# Antibody substitutions against a LuxR family transcriptional regulator

The target was a LuxR family transcriptional regulator from an unclassified Nesterenkonia.

Target sequence: MAEQTPQTTNLITLGEELLVQARESRHGRAARSVRGGEVAMRQSLLALTADSELAEHDAPEDAILYVLIGDLRIITADHEWELTTGDVVPIPQARHAVQADTDAVFLLTVLHR

Starting antibody Fv, with heavy (HC) and light (LC) chains each numbered sequentially: VH: EVQLVESGGGLVQPKGSLKLSCAASGFKFSYLWMNWVRQAPGKGLEWVARIKTKSNSYVTYYADSVKDRFTISRDDSQSMLYLQMNNLKTEDTAMYYCVRRFFDYWGQGTSVTVSS VL: DIQMTQSPASLSASVGETVTITCRASGNIDNELAWFQQKQGKSPQLLVYNAKNLEDGVPSRFSGSGSGTQYSLKINSLQPEDFGSYYCQHTENQITTFGGGTKLEIK

A model of the two together, with the target as the first chain:
Amino acid sequence: MAEQTPQTTNLITLGEELLVQARESRHGRAARSVRGGEVAMRQSLLALTADSELAEHDAPEDAILYVLIGDLRIITADHEWELTTGDVVPIPQARHAVQADTDAVFLLTVLHR
Amino acid sequence: EVQLVESGGGLVQPKGSLKLSCAASGFKFSYLWMNWVRQAPGKGLEWVARIKTKSNSYVTYYADSVKDRFTISRDDSQSMLYLQMNNLKTEDTAMYYCVRRFFDYWGQGTSVTVSS
Amino acid sequence: DIQMTQSPASLSASVGETVTITCRASGNIDNELAWFQQKQGKSPQLLVYNAKNLEDGVPSRFSGSGSGTQYSLKINSLQPEDFGSYYCQHTENQITTFGGGTKLEIK
């Protein structure tokens, strides 16, 4: 039996740290890998300042977005999702953008392969 | 099928005015920012203007080369994008393209020639 | 203000060759870069967004790479339909700029 205790990450505390970094950033955003590498389920925490956006991406086949702080939108050519703290949504299978209405923090979870 | 169809181009004298239109269909026009991009004959691409959506209070942005002379606007109820061009100069001669937010769909363009 | 310097301005290559077009930003742009192809007499078409993501329907012989201030578009196994002009694009502080373009001619 392994003696290792899993490391804990407080996403609110890290999110607030990322918001400070985002405010210093030219583009109003910051990100941190929470779970990465050669694992199937990957997680990134992202912070956006109000009125900033995450550049448009295609979603991986299986991904979800969970809002931890603030209000944001996911926008495609056909739909607009208004999201607030506590909301969870699947990433649309279309070209999309994530845009902050307030300072916002969200967790992106992606199943890789 | 997404379509962007520009119209309103033509021949105009310097210091004249012209209003371009772009009719959008095949997507939710009101959800997306819209852009105008131009290309002078034999030259590269130059972005001209952007208008955001109602949720962004319809804020607008312009290239320095057209600021204070051009006005971008939209009518979401009719899915129309416009570019009002005033005090035209010969260097405004170009093909003008209507382009949606992700730059994934471009119209075929409308030609503007500013010449005396 | 971020300036985009695209090179080369023109390029000739044979079918089957691999070519690389570069775009240099005057400051870090954090992969916020797109590539466009324009065939003669046609509207531009998006090839790559966010530096590395291939637009749907674009052949896999196209690929984008780079980080920071230096970005590249690579075309493997060049085909006759690939000739035309190529542009990089970046948006900074709500202002969009295109690179000066690269004209690709097939020998």
């Amino acid at each position: 039996m392994a003696e290792q205790t899993p490391q804990t990450t407080n996403l609110i505390t890290l999110g607030e740290e990322l918001l400070v970094q985002a405010r210093e950033s030219r583009h109003g955003r910051a990100a941190r890998s929470v779970r990465g590498g050669e694992v199937a389920m990957r997680q990134s925490l992202l912070a956006l300042t109000a009125d900033s956006e995450l550049a448009e991406h295609d979603a991986p086949e299986d991904a979800i977005l969970y809002v931890l702080i603030g209000d944001l939108r996911i926008i495609t050519a056909d739909h607009e999702w208004e999201l607030t703290t506590g909301d969870v949504v699947p990433i649309p299978q279309a070209r999309h953008a994530v845009q902050a209405d307030t300072d916002a923090v969200f967790l992106l979870t992606v199943l890789h392969r | 099928e997404v379509q962007l169809v520009e119209s309103g181009g033509g021949l105009v004298q310097p210091k004249g005015s012209l209003k371009l239109s772009c009719a959008a269909s095949g997507f939710k026009f009101s959800y997306l920012w819209m852009n105008w991009v131009r290309q002078a004959p034999g030259k590269g691409l130059e972005w001209v203007a952007r208008i955001k959506t109602k949720s962004n209070s319809y804020v607008t942005y312009y290239a320095d080369s057209v600021k204070d002379r051009f006005t971008i606007s939209r009518d979401d109820s009719q899915s129309m994008l416009y570019l009002q061009m005033n005090n035209l100069k010969t260097e405004d001669t170009a093909m003008y393209y209507c382009v949606r937010r992700f730059f994934d769909y471009w119209g075929q363009g409308t030609s503007v020639t500013v010449s005396s | 203000d971020i300036q985009m310097t695209q090179s080369p301005a023109s390029l000739s290559a044979s079918v089957g060759e691999t070519v690389t077009i570069t775009c240099r930003a005057s400051g870090n742009i954090d992969n916020e870069l797109a590539w466009f192809q324009q065939k003669q007499g046609k509207s531009p078409q998006l090839l790559v967004y966010n530096a590395k993501n291939l637009e749907d329907g674009v052949p896999s012989r196209f690929s984008g790479s780079g980080s920071g201030t230096q970005y590249s578009l690579k075309i493997n196994s060049l085909q006759p339909e690939d000739f035309g002009s190529y542009y990089c694009q970046h948006t900074e502080n709500q202002i969009t700029t295109f690179g000066g373009g690269t004209k690709l001619e097939i020998k």

All structures and binding outcomes here were computed, not measured.

## HC S55P/R101K and LC E92D

The first candidate, HC S55P/R101K with LC E92D, ranked higher than the start and became the working design. HC P55 packed against target R73, which serine had only grazed. HC K101 kept the salt bridge to target E53 but lost arginine's hydrogen bond to Q99. The shorter LC D92 still paired with target R26 but gave up a hydrogen bond to H27. Both charge pairs thus survived, though no substitution could be credited individually.

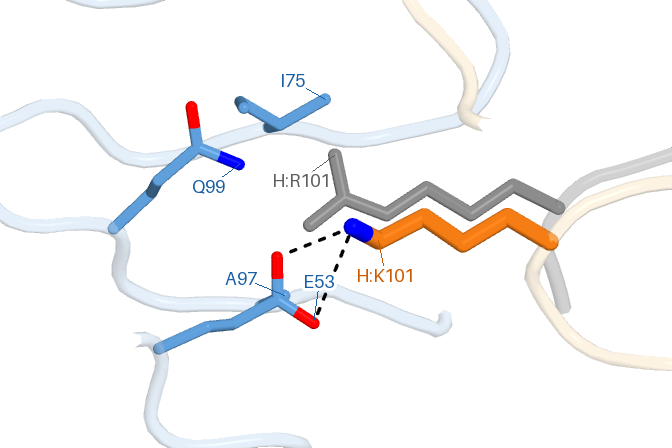
HC R101K near target E53 and Q99, with the old side chain gray, the new one orange and target residues blue. In every panel, a dashed line is a polar contact in that particular model; the discussion ignores those that don't recur across predictions.

## HC F27V and LC I29W

Combining HC F27V with LC I29W brought a large predicted loss. No reliable pose emerged. Both original residues had only brushed the target, so shrinking one or enlarging the other may instead have disturbed the antibody's own loops.

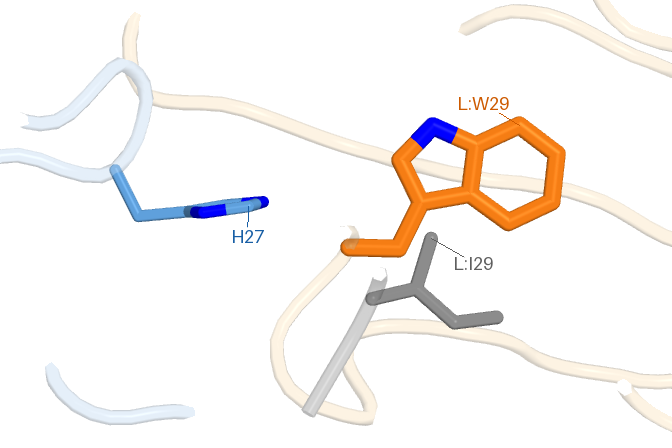
LC I29W beside target H27.

## HC L32M and LC N28Y

With HC L32M and LC N28Y, the modelled interaction got weaker. Methionine packed on target A77 as leucine had, and LC Y28 added a backbone hydrogen bond to target H27. These contacts did not explain the decline.

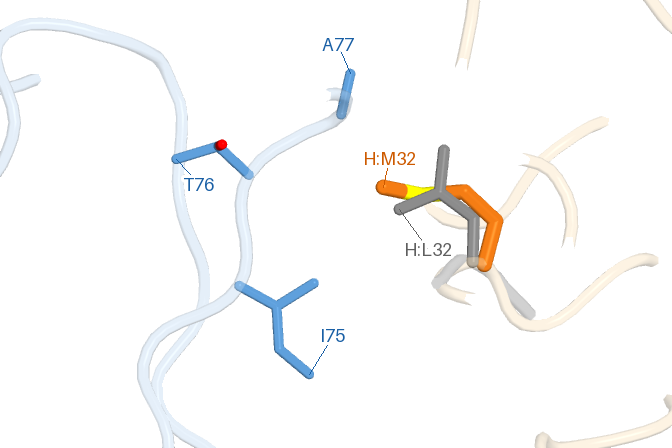
HC L32M near target I75, T76 and A77.

## HC N56R

HC N56R was predicted to bind better and joined the working design. In CDR-H2, asparagine had scarcely reached target Q99. Arginine hydrogen-bonded to it and formed salt bridges with target D51 and D101. Its long, positive side chain apparently suited this acidic patch well enough to outweigh the like charge of nearby target R73.

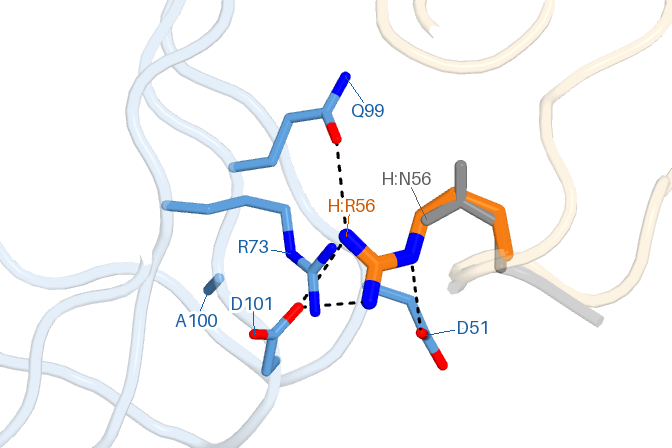
HC N56R among target D51, R73, Q99 and D101.

## HC P55W/R100V and LC D92W

The candidate carrying HC P55W/R100V and LC D92W ranked far lower. It had no dependable pose. Tryptophan at LC 92 could not supply the salt bridge to target R26, but added bulk at HC 55 or the removal of HC R100, which lay at the edge of target A77, could also have mattered.

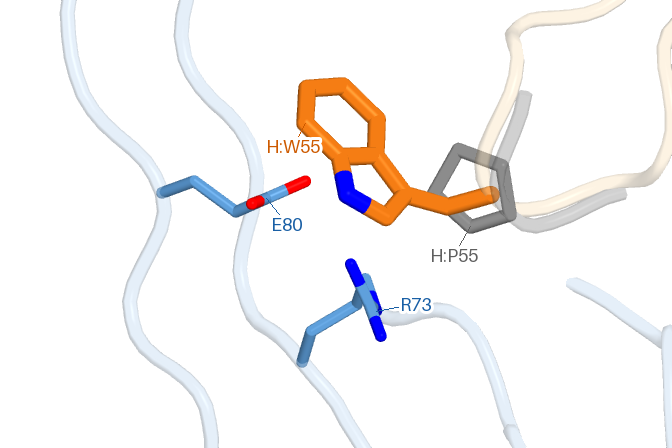
HC P55W, laid onto the earlier pose, near target R73 and E80.

## HC F27I/L32E and LC N50K

HC F27I/L32E plus LC N50K was predicted to bind much worse. The pose shifted, leaving none of the new residues in steady contact. Previously, HC L32 had packed on target A77, and LC N50 had hydrogen-bonded to the backbone of target E56 and H57. Glutamate plausibly made a poor partner for alanine's methyl group, but its effect was not isolated.

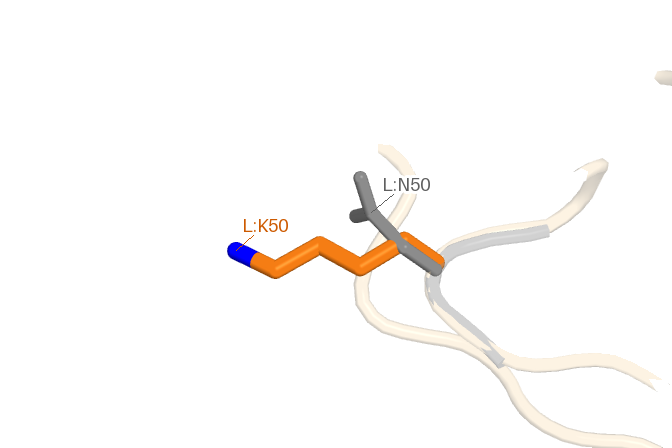
LC N50K, with the old binder laid onto the new pose and no target residue close enough to draw.

## HC R56K/R100Y

A large predicted loss followed HC R56K/R100Y. The complex could not be modelled with confidence. Lysine retained the charge that had faced target D51 and D101 but lacked arginine's broad hydrogen-bonding group. Either that difference or the tyrosine in CDR-H3 could have been responsible.

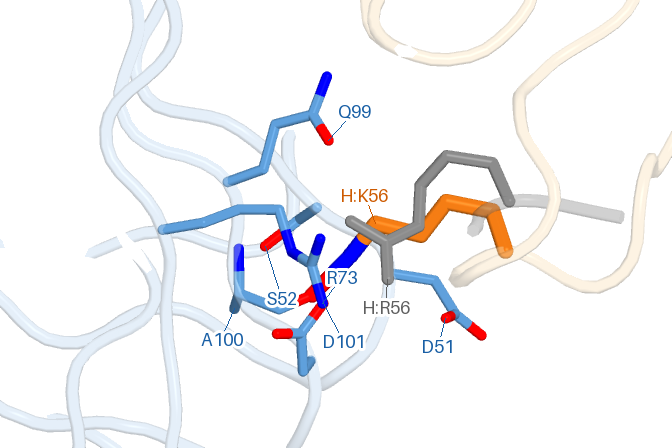
HC R56K near target D51, Q99 and D101.

## HC K28R and LC Y49Q

Pairing HC K28R with LC Y49Q lowered the ranking. HC R28 preserved the backbone hydrogen bond to target A77 and the packing on D78. In the LC framework, glutamine hardly reached target E56 and R95, where tyrosine's ring had rested. HC F102 also lost its backbone hydrogen bond to R95, while HC D104 gained a salt bridge there. The missing ring seemed the likelier cause.

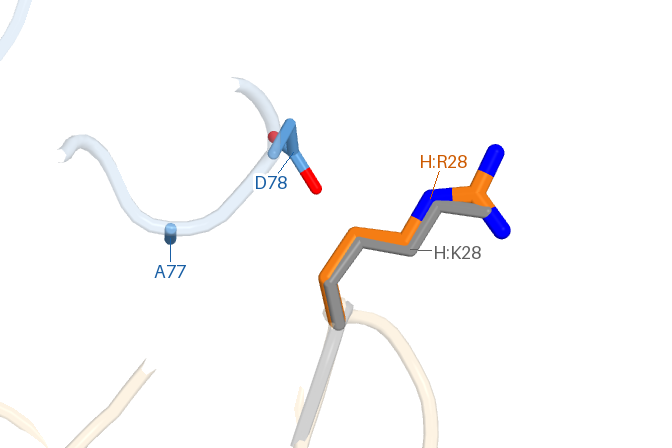
HC K28R beside target A77 and D78.

## HC F27K

HC F27K alone made the modelled interaction much weaker. No credible pose remained, although phenylalanine had only skimmed target A77 and D78. This position often packs inward to support CDR-H1. Needing an aromatic ring there would also fit the earlier valine and isoleucine results.

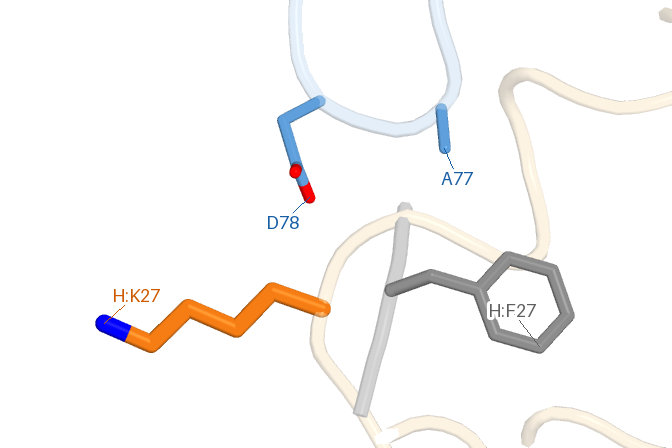
HC F27K, laid onto the earlier pose, near target A77 and D78.

## LC N31S

LC N31S left the ranking essentially unchanged and was not kept. Neither small polar residue made steady contact with the target. LC D92 stopped packing on target H27, suggesting that this contact mattered little.

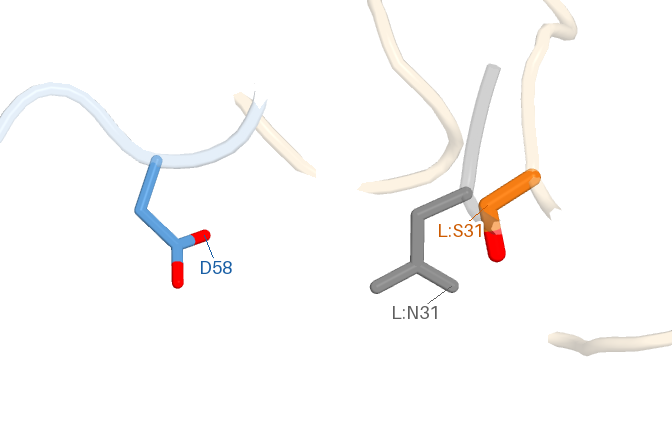
LC N31S near target D58.

## HC F102D and LC D92W

Predicted binding fell sharply with HC F102D and LC D92W. The pose became uncertain. In CDR-H3, phenylalanine had packed on target R95 and H96, a surface that a small, charged aspartate would probably cover poorly. The acidic partner of target R26 was removed too, so the causes could not be separated.

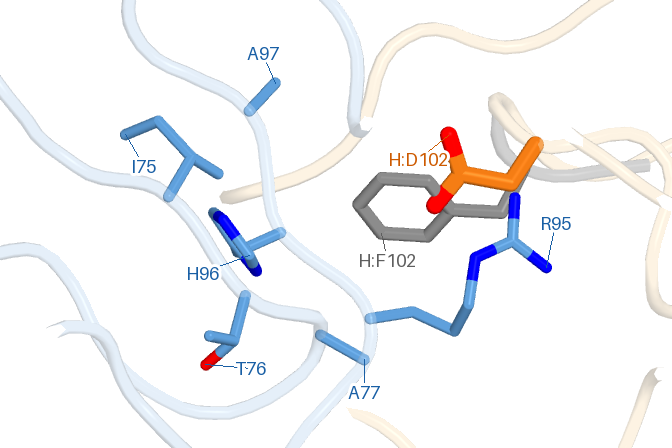
HC F102D, laid onto the earlier pose, near target R95 and H96.

## HC R56M and LC D92P

HC R56M with LC D92P ranked far below the working design. Methionine packed on target D51 and Q99 but could not reproduce arginine's salt bridges. Proline made no steady contact, leaving target R26 without its aspartate. Neutral packing apparently could not make up for the lost charge pairs.

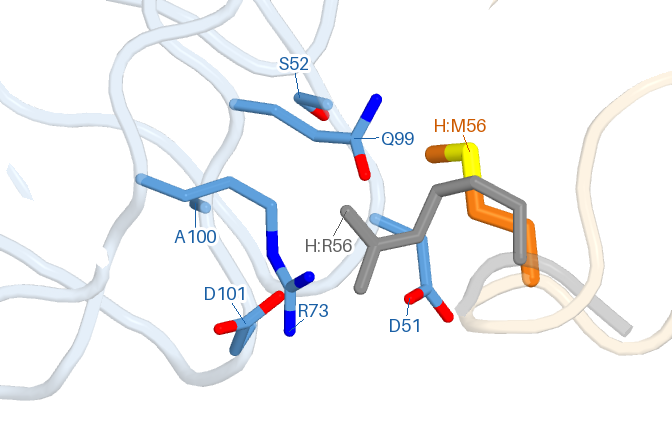
HC R56M near target D51, Q99 and D101.

## HC D104L

The single substitution HC D104L produced a large predicted loss. No trustworthy pose was found. Aspartate had made only marginal contact with target R95, so direct contacts explained little. Its charge may have complemented R95 from a distance or stabilized the base of CDR-H3.

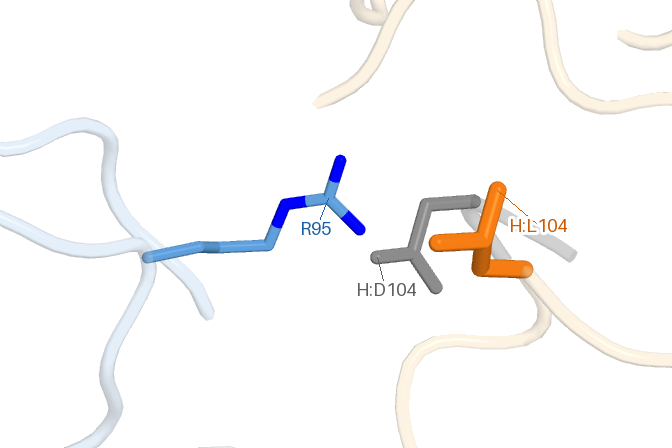
HC D104L near target R95.

## HC P55Q/K101N

For HC P55Q/K101N, the modelled interaction weakened greatly. Glutamine still packed on target R73, but asparagine offered target E53 only a hydrogen bond in place of a salt bridge. Other contacts came and went, including a lost backbone hydrogen bond from HC F102 to target R95. The missing positive charge was a plausible cause, as was the loss of proline's rigidity.

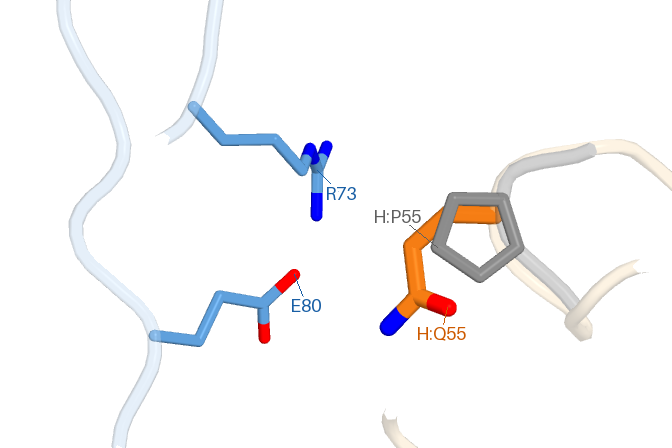
HC P55Q near target R73 and E80.

## HC W33D/F103W

HC W33D/F103W gave a predicted gain and became the working design. Aspartate replaced tryptophan's packing on target E53 with a like charge, normally unfavorable, while HC W103 just reached target E56, where phenylalanine had made no steady contact. Elsewhere, HC R56 gained a hydrogen bond to the backbone of target A100, HC F102 packed on target T76, and LC contacts with target H27 were lost. The benefit may have been indirect, and neither substitution was tested alone.

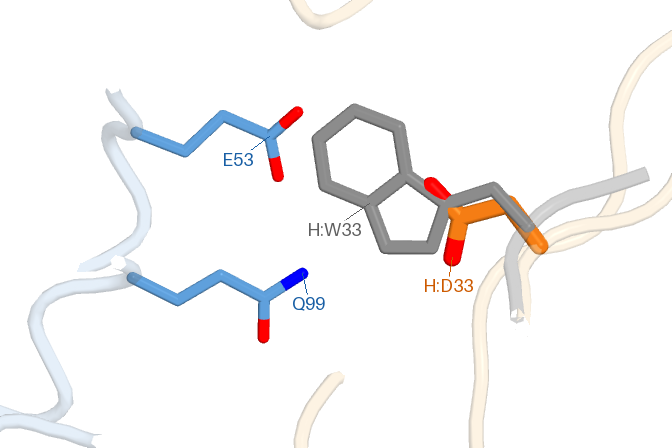
HC W33D near target E53 and Q99.

## HC Y31F/P55Y/R100K

HC Y31F/P55Y/R100K was predicted to bind far worse. Contacts at these positions changed little: HC F31 still packed on target D78, H79 and E80, HC Y55 lay against target R73, and HC K100 remained marginal. They offered no clear explanation.

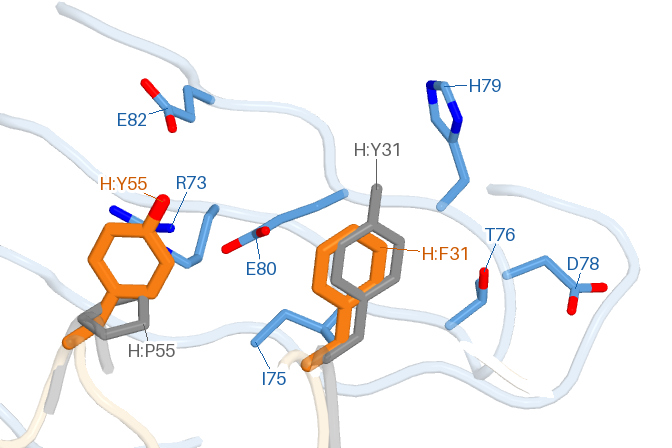
HC Y31F and P55Y near target R73, D78, H79 and E80.

## What the predictions favored

The best design carried HC W33D/S55P/N56R/R101K/F103W and LC E92D. It ranked far above the start, with a confidently predicted interface.

Final sequence: VH: EVQLVESGGGLVQPKGSLKLSCAASGFKFSYLDMNWVRQAPGKGLEWVARIKTKPRSYVTYYADSVKDRFTISRDDSQSMLYLQMNNLKTEDTAMYYCVRKFWDYWGQGTSVTVSS VL: DIQMTQSPASLSASVGETVTITCRASGNIDNELAWFQQKQGKSPQLLVYNAKNLEDGVPSRFSGSGSGTQYSLKINSLQPEDFGSYYCQHTDNQITTFGGGTKLEIK

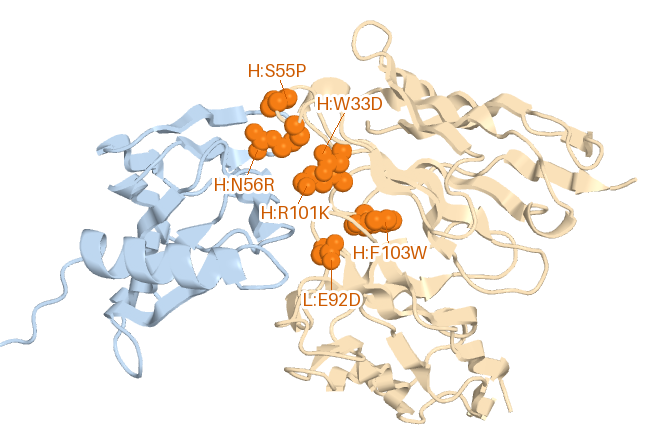
The whole final complex, with the target pale blue, the binder pale orange and side chains that differ from the start as orange spheres.

The predictions favored complementary charges. The clearest case was arginine at HC 56, facing target D51 and D101. Lysines at HC 52 and 101 paired with target E53, while acidic LC D92, E32 and E55 met target R26, R29 and R95, respectively.

Packing came from aromatic HC F102 and LC Y49 around target R95, HC Y31 along target D78 to E80, and nonpolar HC L32 on target A77, where the HC K28 backbone also bonded. Compact HC P55 rested on target R73.

The predictions argued against neutralizing the charge pairs or replacing HC F27 or D104, despite their scant target contact. Every candidate that replaced HC P55 or R100 also ranked far lower, though always with other substitutions present.